# Interface mutations in a minibinder against a bacterial Smr domain protein

The site on this bacterial Smr domain-containing protein posed a mixed chemical problem. Nonpolar side chains on its helices lay among positively charged lysines, beside a glycine-rich loop. A binder had to cover the nonpolar surface while accommodating those charges and the loop's polar backbone.

Target sequence: MNEKSGDYFELPIDGILDLHTFSPKEVKTLIPDYIDACLEKNILNIRIIHGKGTGVLRTIVHSILKKHPSVQSFRLDPEPGSSWGATLVQLKKND

Starting 90-residue minibinder: SDTLTIDEVKELAGDIDADTKEFRKEAKASKAKKELLKLVDKAQALYDKLVEMIGGYEAGKYTTDQMMDVIFDIVETFMQIEATLAAAAQ

Computed backbone of the complex, before any changes:
Amino acid sequence: MNEKSGDYFELPIDGILDLHTFSPKEVKTLIPDYIDACLEKNILNIRIIHGKGTGVLRTIVHSILKKHPSVQSFRLDPEPGSSWGATLVQLKKND
Amino acid sequence: SDTLTIDEVKELAGDIDADTKEFRKEAKASKAKKELLKLVDKAQALYDKLVEMIGGYEAGKYTTDQMMDVIFDIVETFMQIEATLAAAAQ
């Protein structure tokens, strides 16, 4: 995705999305937009960081991912203890 | 028509209750205890409001969109708690 025109705000498109730097209300548009950006760069494995103590944000993130047509699967990051800190996302290939 | 159904809101409320209790334990053990307990008390008050709204759902007093507004305020408060805990742990 080469979508820099007309928008001076640029996300680092490296497959890691840290939600702590954004308002929770932005998540509904941010996640689909980030997925599109990753697909443009053929990045098919994303790590979304929603935090250990934000199971609420995790649930909202998972609801968005379930509805996105380009998401093949997702699972919680296998961290020691609870797996609430991040979600690993597998995207569908464009072809 | 919303992001979440009433059943999903109820599930989130359970998660919020559990998270708030855990944050209170962490606050009590932190160097920033006084500041953190104020934030946890704010989250508790928002949680109590969410529970009231859920109780009014069947009577049509509140929509799930209105509940989601409260939930977003709770998430923002949780993020402040997490940032404060991280700063105190350095």
């Amino acid at each position: 995705m080469n979508e820099k025109s007309g928008d001076y705000f640029e996300l680092p498109i490296d497959g890691i999305l840290d939600l702590h730097t954004f308002s929770p209300k932005e998540v509904k548009t941010l996640i689909p937009d980030y997925i599109d950006a990753c697909l443009e760069k053929n990045i098919l494995n994303i790590r979304i960081i929603h935090g250990k103590g934000t199971g609420v944000l995790r649930t909202i993130v998972h609801s968005i991912l379930k509805k996105h047509p380009s998401v093949q699967s997702f699972r919680l990051d296998p961290e020691p203890g609870s797996s609430w800190g991040a979600t690993l996302v597998q995207l569908k290939k464009n072809d | 028509s919303d992001t979440l159904t009433i059943d999903e809101v109820k599930e989130l409320a359970g998660d919020i209750d559990a998270d708030t209790k855990e944050f209170r334990k962490e606050a009590k053990a932190s160097k920033a205890k006084k500041e953190l307990l104020k934030l946890v008390d704010k989250a508790q008050a928002l949680y109590d409001k969410l529970v009231e709204m859920i109780g009014g759902y069947e009577a049509g007093k509140y929509t799930t969109d209105q509940m989601m507004d409260v939930i977003f305020d709770i998430v923002e408060t949780f993020m402040q708690i997490e940032a404060t805990l991280a700063a105190a742990a350095q």

Nothing was measured in the laboratory: all structures and effects on binding were model predictions. Each mutant was built from and compared with the current lead, initially the starting design.

## 1. Glu82→Lys

Glu82→Lys was predicted to be harmless but offered no gain, and was not kept. In binder helix 3, glutamate had hydrogen-bonded to the backbone of target Gly53, whereas lysine only grazed Gly53 and Thr54. A new hydrogen bond from binder Glu8 to target Ser63 may have offset the loss.

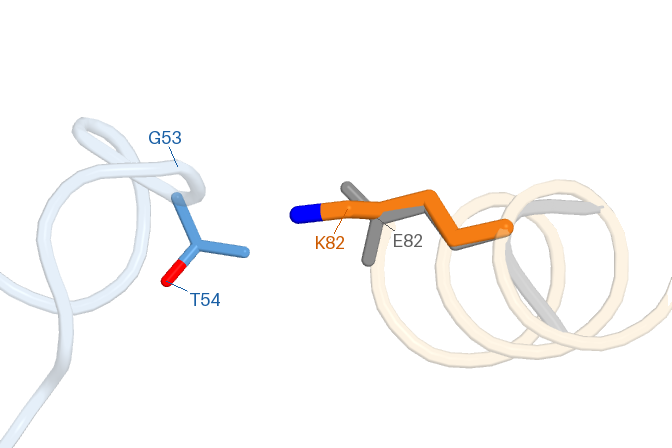
Glu82→Lys near target Gly53 and Thr54, with the old binder laid onto the new pose; the old side chain is gray, the new one orange and target residues blue. Only one of the repeated predictions is pictured each time, with dashes for its possible hydrogen bonds; the text counts only contacts that most of the models share.

## 2. Met79→Asn

Met79→Asn matched the current lead in silico and was set aside. The helix 3 methionine had rested against target His20 and Pro24, while asparagine scarcely reached Pro24. Either that packing mattered little, or the bond from binder Glu8 to target Ser63, which appeared again, compensated.

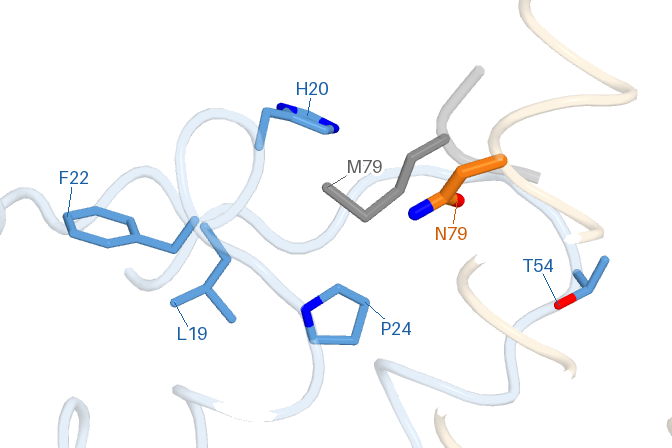
Met79→Asn with target Leu19, His20, Phe22, Pro24 and Thr54.

## 3. Phe23→Gln/Glu76→Val/Phe78→Leu

Phe23→Gln/Glu76→Val/Phe78→Leu underperformed severely in silico. Binder Phe23, in helix 1, had covered target Gly53; in helix 3, Phe78 had covered target Thr54 and Glu76 had brushed target Pro24. The mutant could not be placed reliably. Removing both aromatic rings from the target loop was a plausible cause, although this mutant alone could not apportion blame.

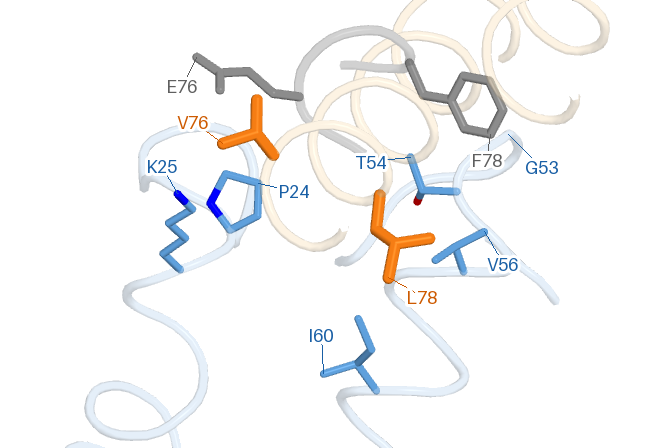
Glu76→Val and Phe78→Leu, laid onto the earlier design's pose, with target Pro24, Lys25, Gly53, Thr54, Val56 and Ile60.

## 4. Glu76→Val

Alone, Glu76→Val was predicted to be neutral and was not retained. Valine sat more closely against target Pro24 than glutamate had, without evident benefit. This pointed to one or both phenylalanine mutations as the source of the preceding loss.

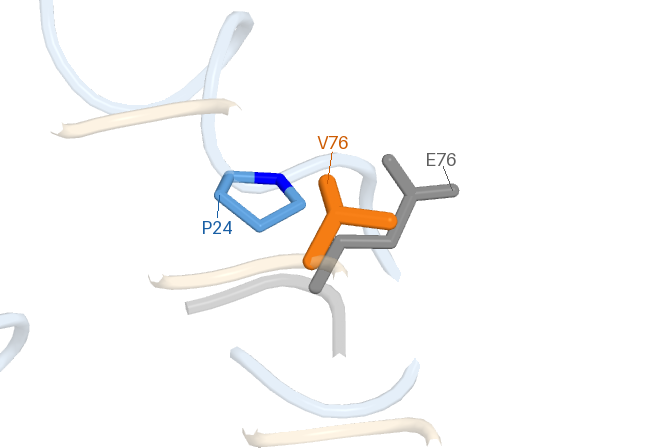
Glu76→Val beside target Pro24.

## 5. Phe23→Pro

Phe23→Pro was predicted to be very harmful. The ring that had lain over target Gly53 was gone, and no dependable complex emerged. Proline also lacks the amide hydrogen that helical bonding requires, so distortion of binder helix 1 may have contributed.

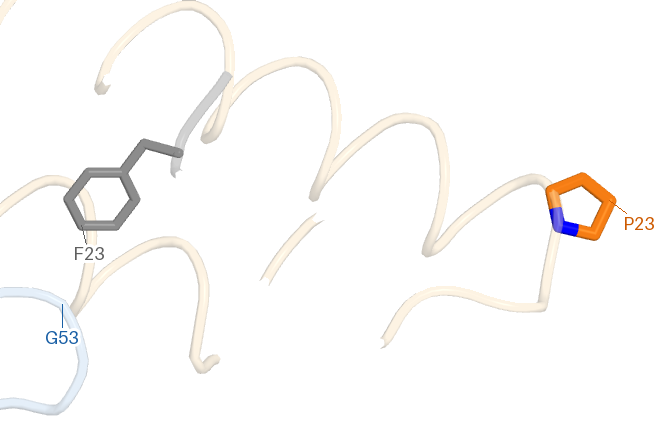
Phe23→Pro, laid onto the earlier design's pose, near target Gly53.

## 6. Asp2→Val

Asp2→Val outperformed the starting design by a wide margin in silico and became the current lead. In the binder's N-terminal loop, aspartate had made only glancing contact with target Lys67. Valine nestled against target Ile64 and Lys67 and formed a backbone hydrogen bond to target Lys28. A branched hydrocarbon probably suited isoleucine and the lysine's nonpolar stem better than a carboxylate, which is costly to strip of water.

Elsewhere, binder Leu4 gained contact with target Ser63 and binder Phe72 with target Lys28, while binder Leu12 lost its contact with target Val56.

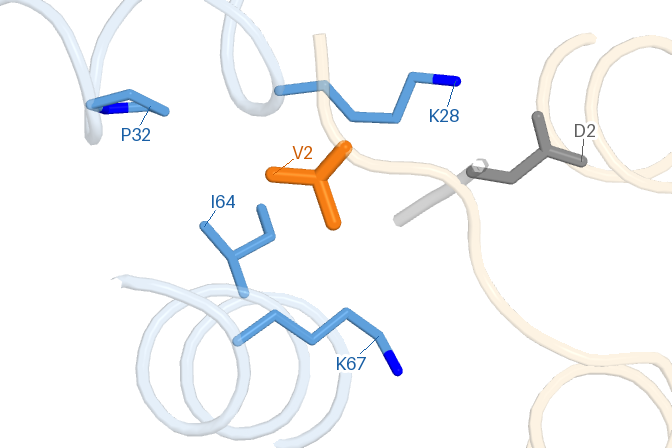
Asp2→Val with target Lys28, Pro32, Ile64 and Lys67, the old binder laid onto the new pose.

## 7. Asp15→Leu

Asp15→Leu was predicted to be helpful and was carried forward with Val2. This helix 1 aspartate had formed a salt bridge with target Arg58 in the starting design, but in the current lead it merely skimmed target Val56 and Thr59. Leucine settled against Thr59, probably extending the buried nonpolar surface.

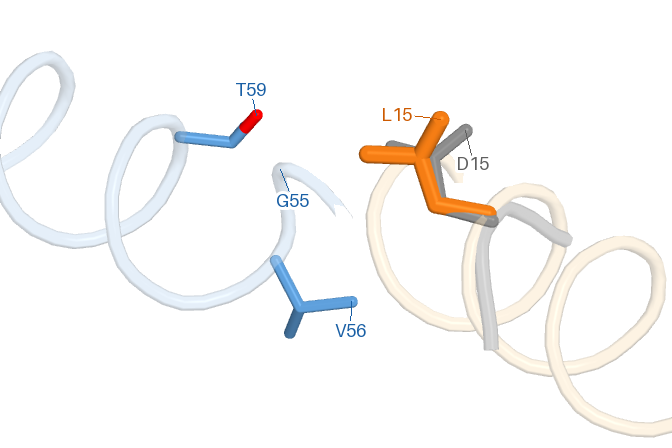
Asp15→Leu with target Gly55, Val56 and Thr59.

## 8. Ile71→Val

Ile71→Val made no appreciable difference in silico, and isoleucine stayed. From helix 3, both side chains made only marginal contact with target Val56 and Ile60, consistent with the removed carbon contributing little.

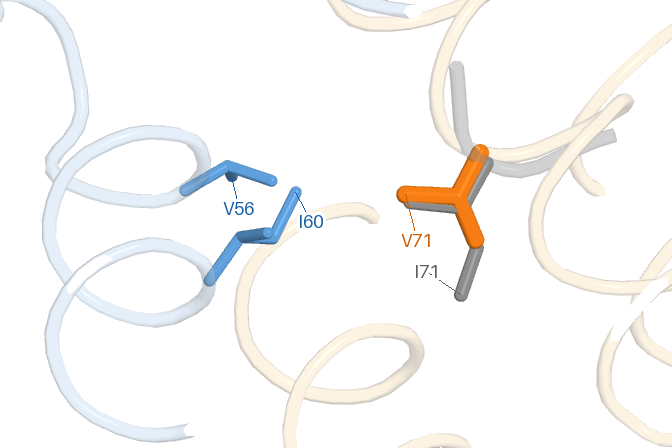
Ile71→Val near target Val56 and Ile60.

## 9. Leu15→Tyr/Phe72→Asp/Phe78→Ala

Leu15→Tyr/Phe72→Asp/Phe78→Ala was predicted to be highly harmful, and its binding geometry was unresolved. Binder Leu15 had contacted target Thr59, and binder Phe78 target Thr54. Binder Phe72, in helix 3, had spanned target Pro24, Lys25, Val27, Lys28 and Ile60. Replacing that ring with a small charged group was probably costly, but none of these mutations was tested alone.

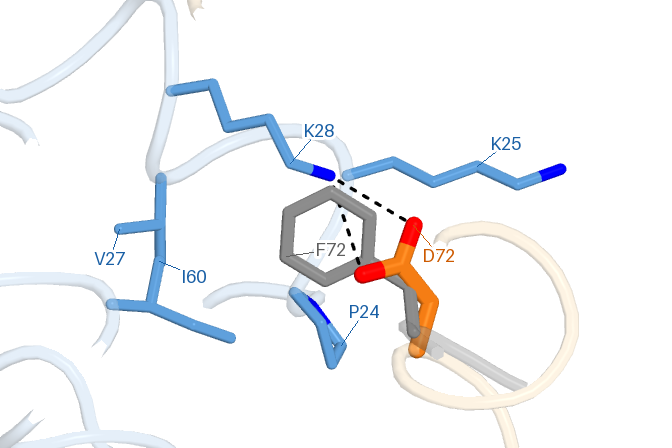
Phe72→Asp with target Pro24, Lys25, Val27, Lys28 and Ile60.

## 10. Val2→Ile/Ile16→Phe/Asp73→Glu

In silico, Val2→Ile/Ile16→Phe/Asp73→Glu greatly underperformed the current lead and gave no trustworthy complex. Binder Val2 had engaged target Lys28, Ile64 and Lys67, binder Ile16 had leaned on target Val56, and binder Asp73 had formed a salt bridge with target Lys25. Every replacement was larger, so crowding was possible, but the individual effects could not be separated.

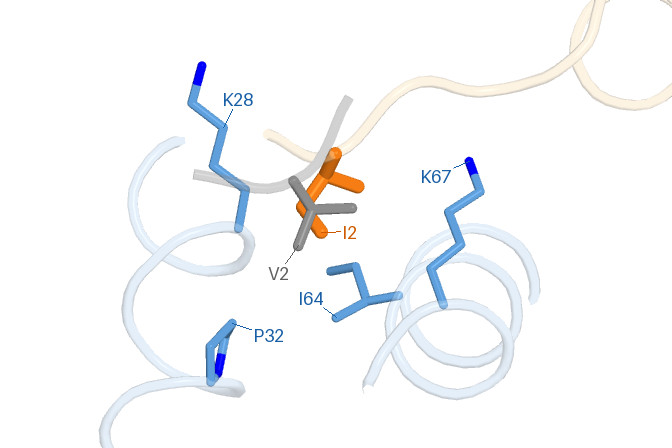
Val2→Ile with target Lys28, Pro32, Ile64 and Lys67.

## 11. Glu8→Trp

Glu8→Trp was predicted to be strongly harmful. This helix 1 position traded a salt bridge with target Lys67 for packing against target Thr59, Ile60 and Ser63. Binder Glu82 regained its bond to the backbone of target Gly53, but binder Val2 and Asp65 lost their polar links to target Lys28, and binder Leu4 left target Ser63. The bulky indole apparently disrupted more than it contributed.

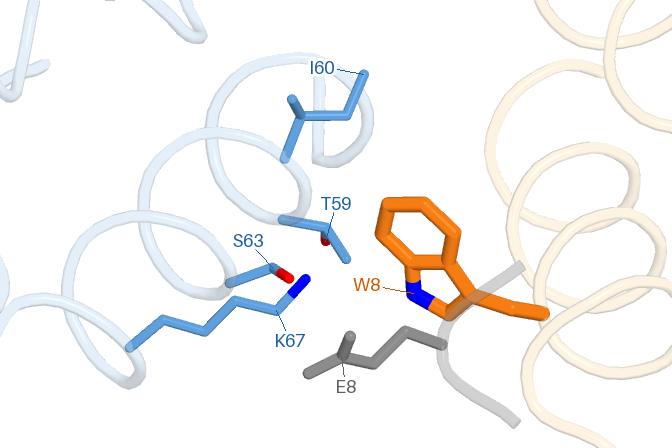
Glu8→Trp with target Thr59, Ile60, Ser63 and Lys67.

## 12. Met68→Gln

Met68→Gln fell far below the current lead in silico. The helix 3 methionine had pressed against target Ile60, whereas glutamine only brushed target Lys28. Binder Leu4, Asp65 and Phe72 lost their respective contacts with target Ser63, Lys28 and Val27, although binder Thr3 gained a backbone hydrogen bond to target Lys67. Since methionine and glutamine are similar in size, the polar amide probably suited this hydrophobic spot poorly.

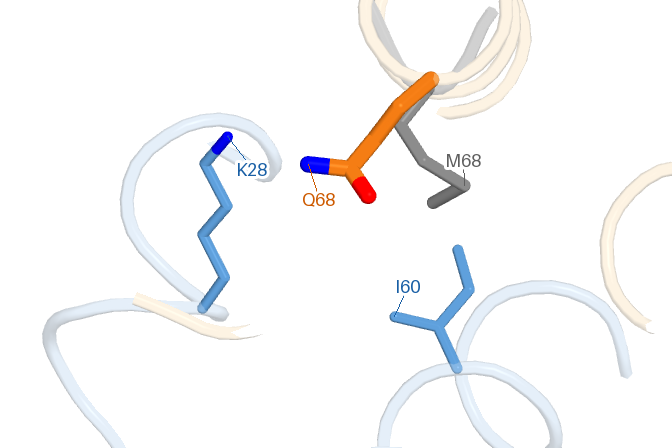
Met68→Gln near target Lys28 and Ile60.

## 13. Asp19→Ala/Met79→Asn/Glu82→Met

Asp19→Ala/Met79→Asn/Glu82→Met outperformed the current lead in silico, and all three mutations were kept. In binder helix 1, Ala19 stayed against target Thr54 without aspartate's hydrogen bond. Binder Met82 covered target Gly53, which glutamate had only grazed, while binder Asn79 largely withdrew from target Pro24. Nonpolar groups may have suited the target loop better than carboxylates. Met79→Asn had been neutral in the starting design, but no single mutation could be credited.

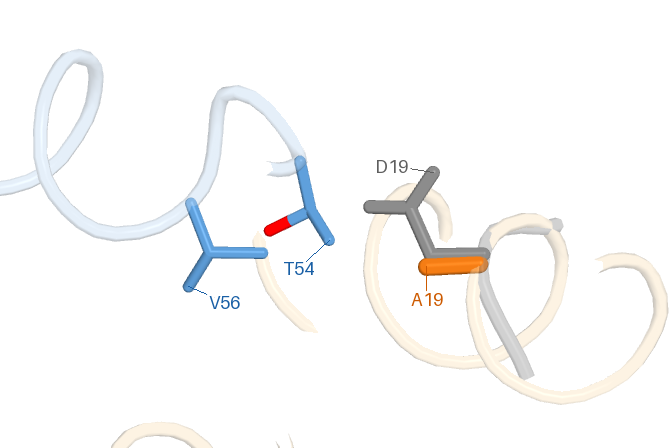
Asp19→Ala with target Thr54 and Val56.

## 14. Leu4→Phe

Leu4→Phe was predicted to be harmless but no better, so leucine remained. From the binder's N-terminal loop, phenylalanine reached target Lys28, Ile60 and Ile64 in addition to Ser63. Binder Val2 lost its backbone hydrogen bond to target Lys28, perhaps cancelling the extra packing.

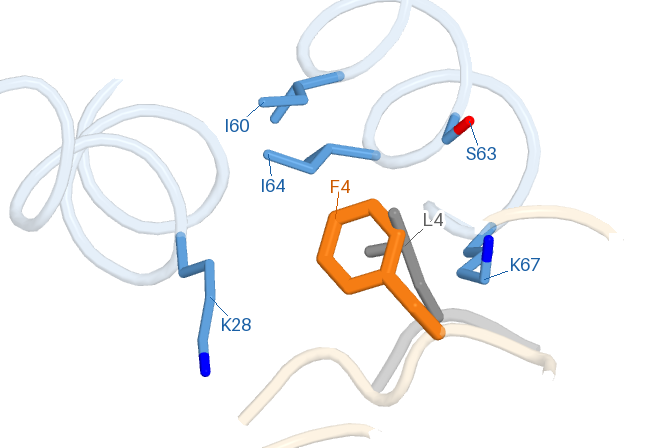
Leu4→Phe with target Lys28, Ile60, Ser63, Ile64 and Lys67.

## 15. Ala19→Ser/Asp65→Trp/Phe72→Ile

Ala19→Ser/Asp65→Trp/Phe72→Ile underperformed heavily in silico. Binder Ser19 still met target Thr54, but in helix 3, Trp65 replaced a salt bridge to target Lys28 with packing, and Ile72 fell short of target Ile60.

Binder Val2, Leu4 and Leu12 also lost interactions with target Lys28, Ser63 and Ile60, respectively. New contacts, including a salt bridge from binder Asp69 to target Lys28, did not compensate. Uncovering target Ile60 was one plausible cause, although the mutations were not separated.

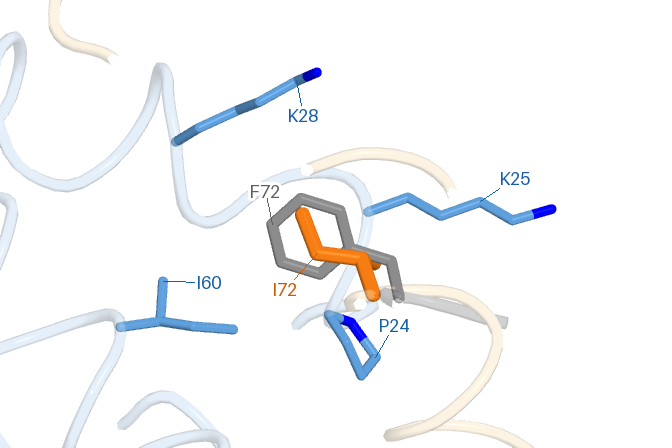
Phe72→Ile with target Pro24, Lys25, Lys28 and Ile60.

## 16. Phe23→Tyr

Phe23→Tyr was level with the current lead in silico and was not adopted. Both rings lay against target Thr54, suggesting that the position tolerated a hydroxyl when the aromatic surface was preserved.

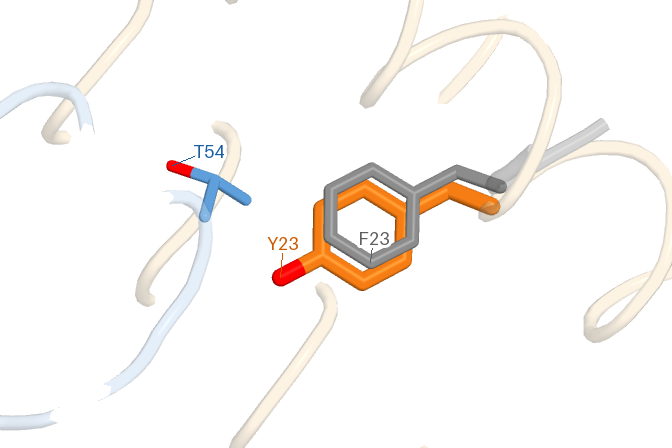
Phe23→Tyr beside target Thr54.

## What the predictions favored

The best design carried Asp2→Val/Asp15→Leu/Asp19→Ala/Met79→Asn/Glu82→Met. It far outperformed the starting design in silico, and its interface was modelled with confidence.

Final sequence: SVTLTIDEVKELAGLIDAATKEFRKEAKASKAKKELLKLVDKAQALYDKLVEMIGGYEAGKYTTDQMMDVIFDIVETFNQIMATLAAAAQ

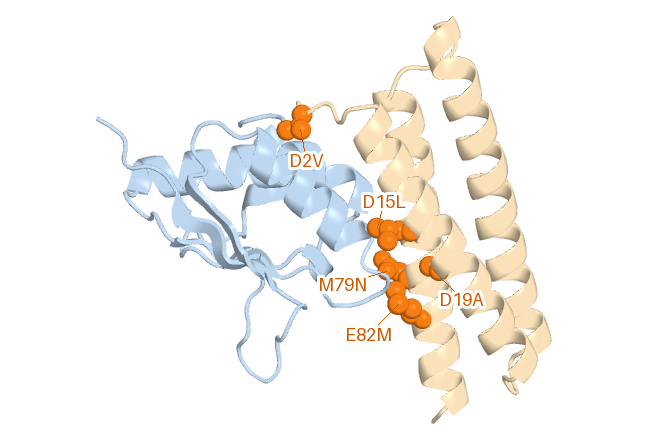
The whole final complex, with the target pale blue, the binder pale orange and side chains that differ from the start as orange spheres.

The predictions favored nonpolar coverage of the target's helices. The clearest gains came from binder Val2, against target Ile64 and Lys67, and binder Leu15, against target Val56 and Thr59. Binder Leu12, Met68 and Phe72 covered target Ile60, while binder Ile16 and Val75 met target Val56. Over the target's Gly53–Thr54 loop, the preferred binder combined aromatic rings at 23 and 78 with nonpolar Ala19 and Met82. Acidic side chains remained at binder positions 8 and 65, paired with target Lys67 and Lys28.

The predictions argued against proline at binder position 23, a polar amide at 68 and a bulky ring at 8. Less certainly, because the evidence came from combined mutations, they discouraged removing the rings at 72 and 78. Extra packing was not enough by itself, and it brought no predicted benefit when the binder's existing polar links to target Lys28 were lost.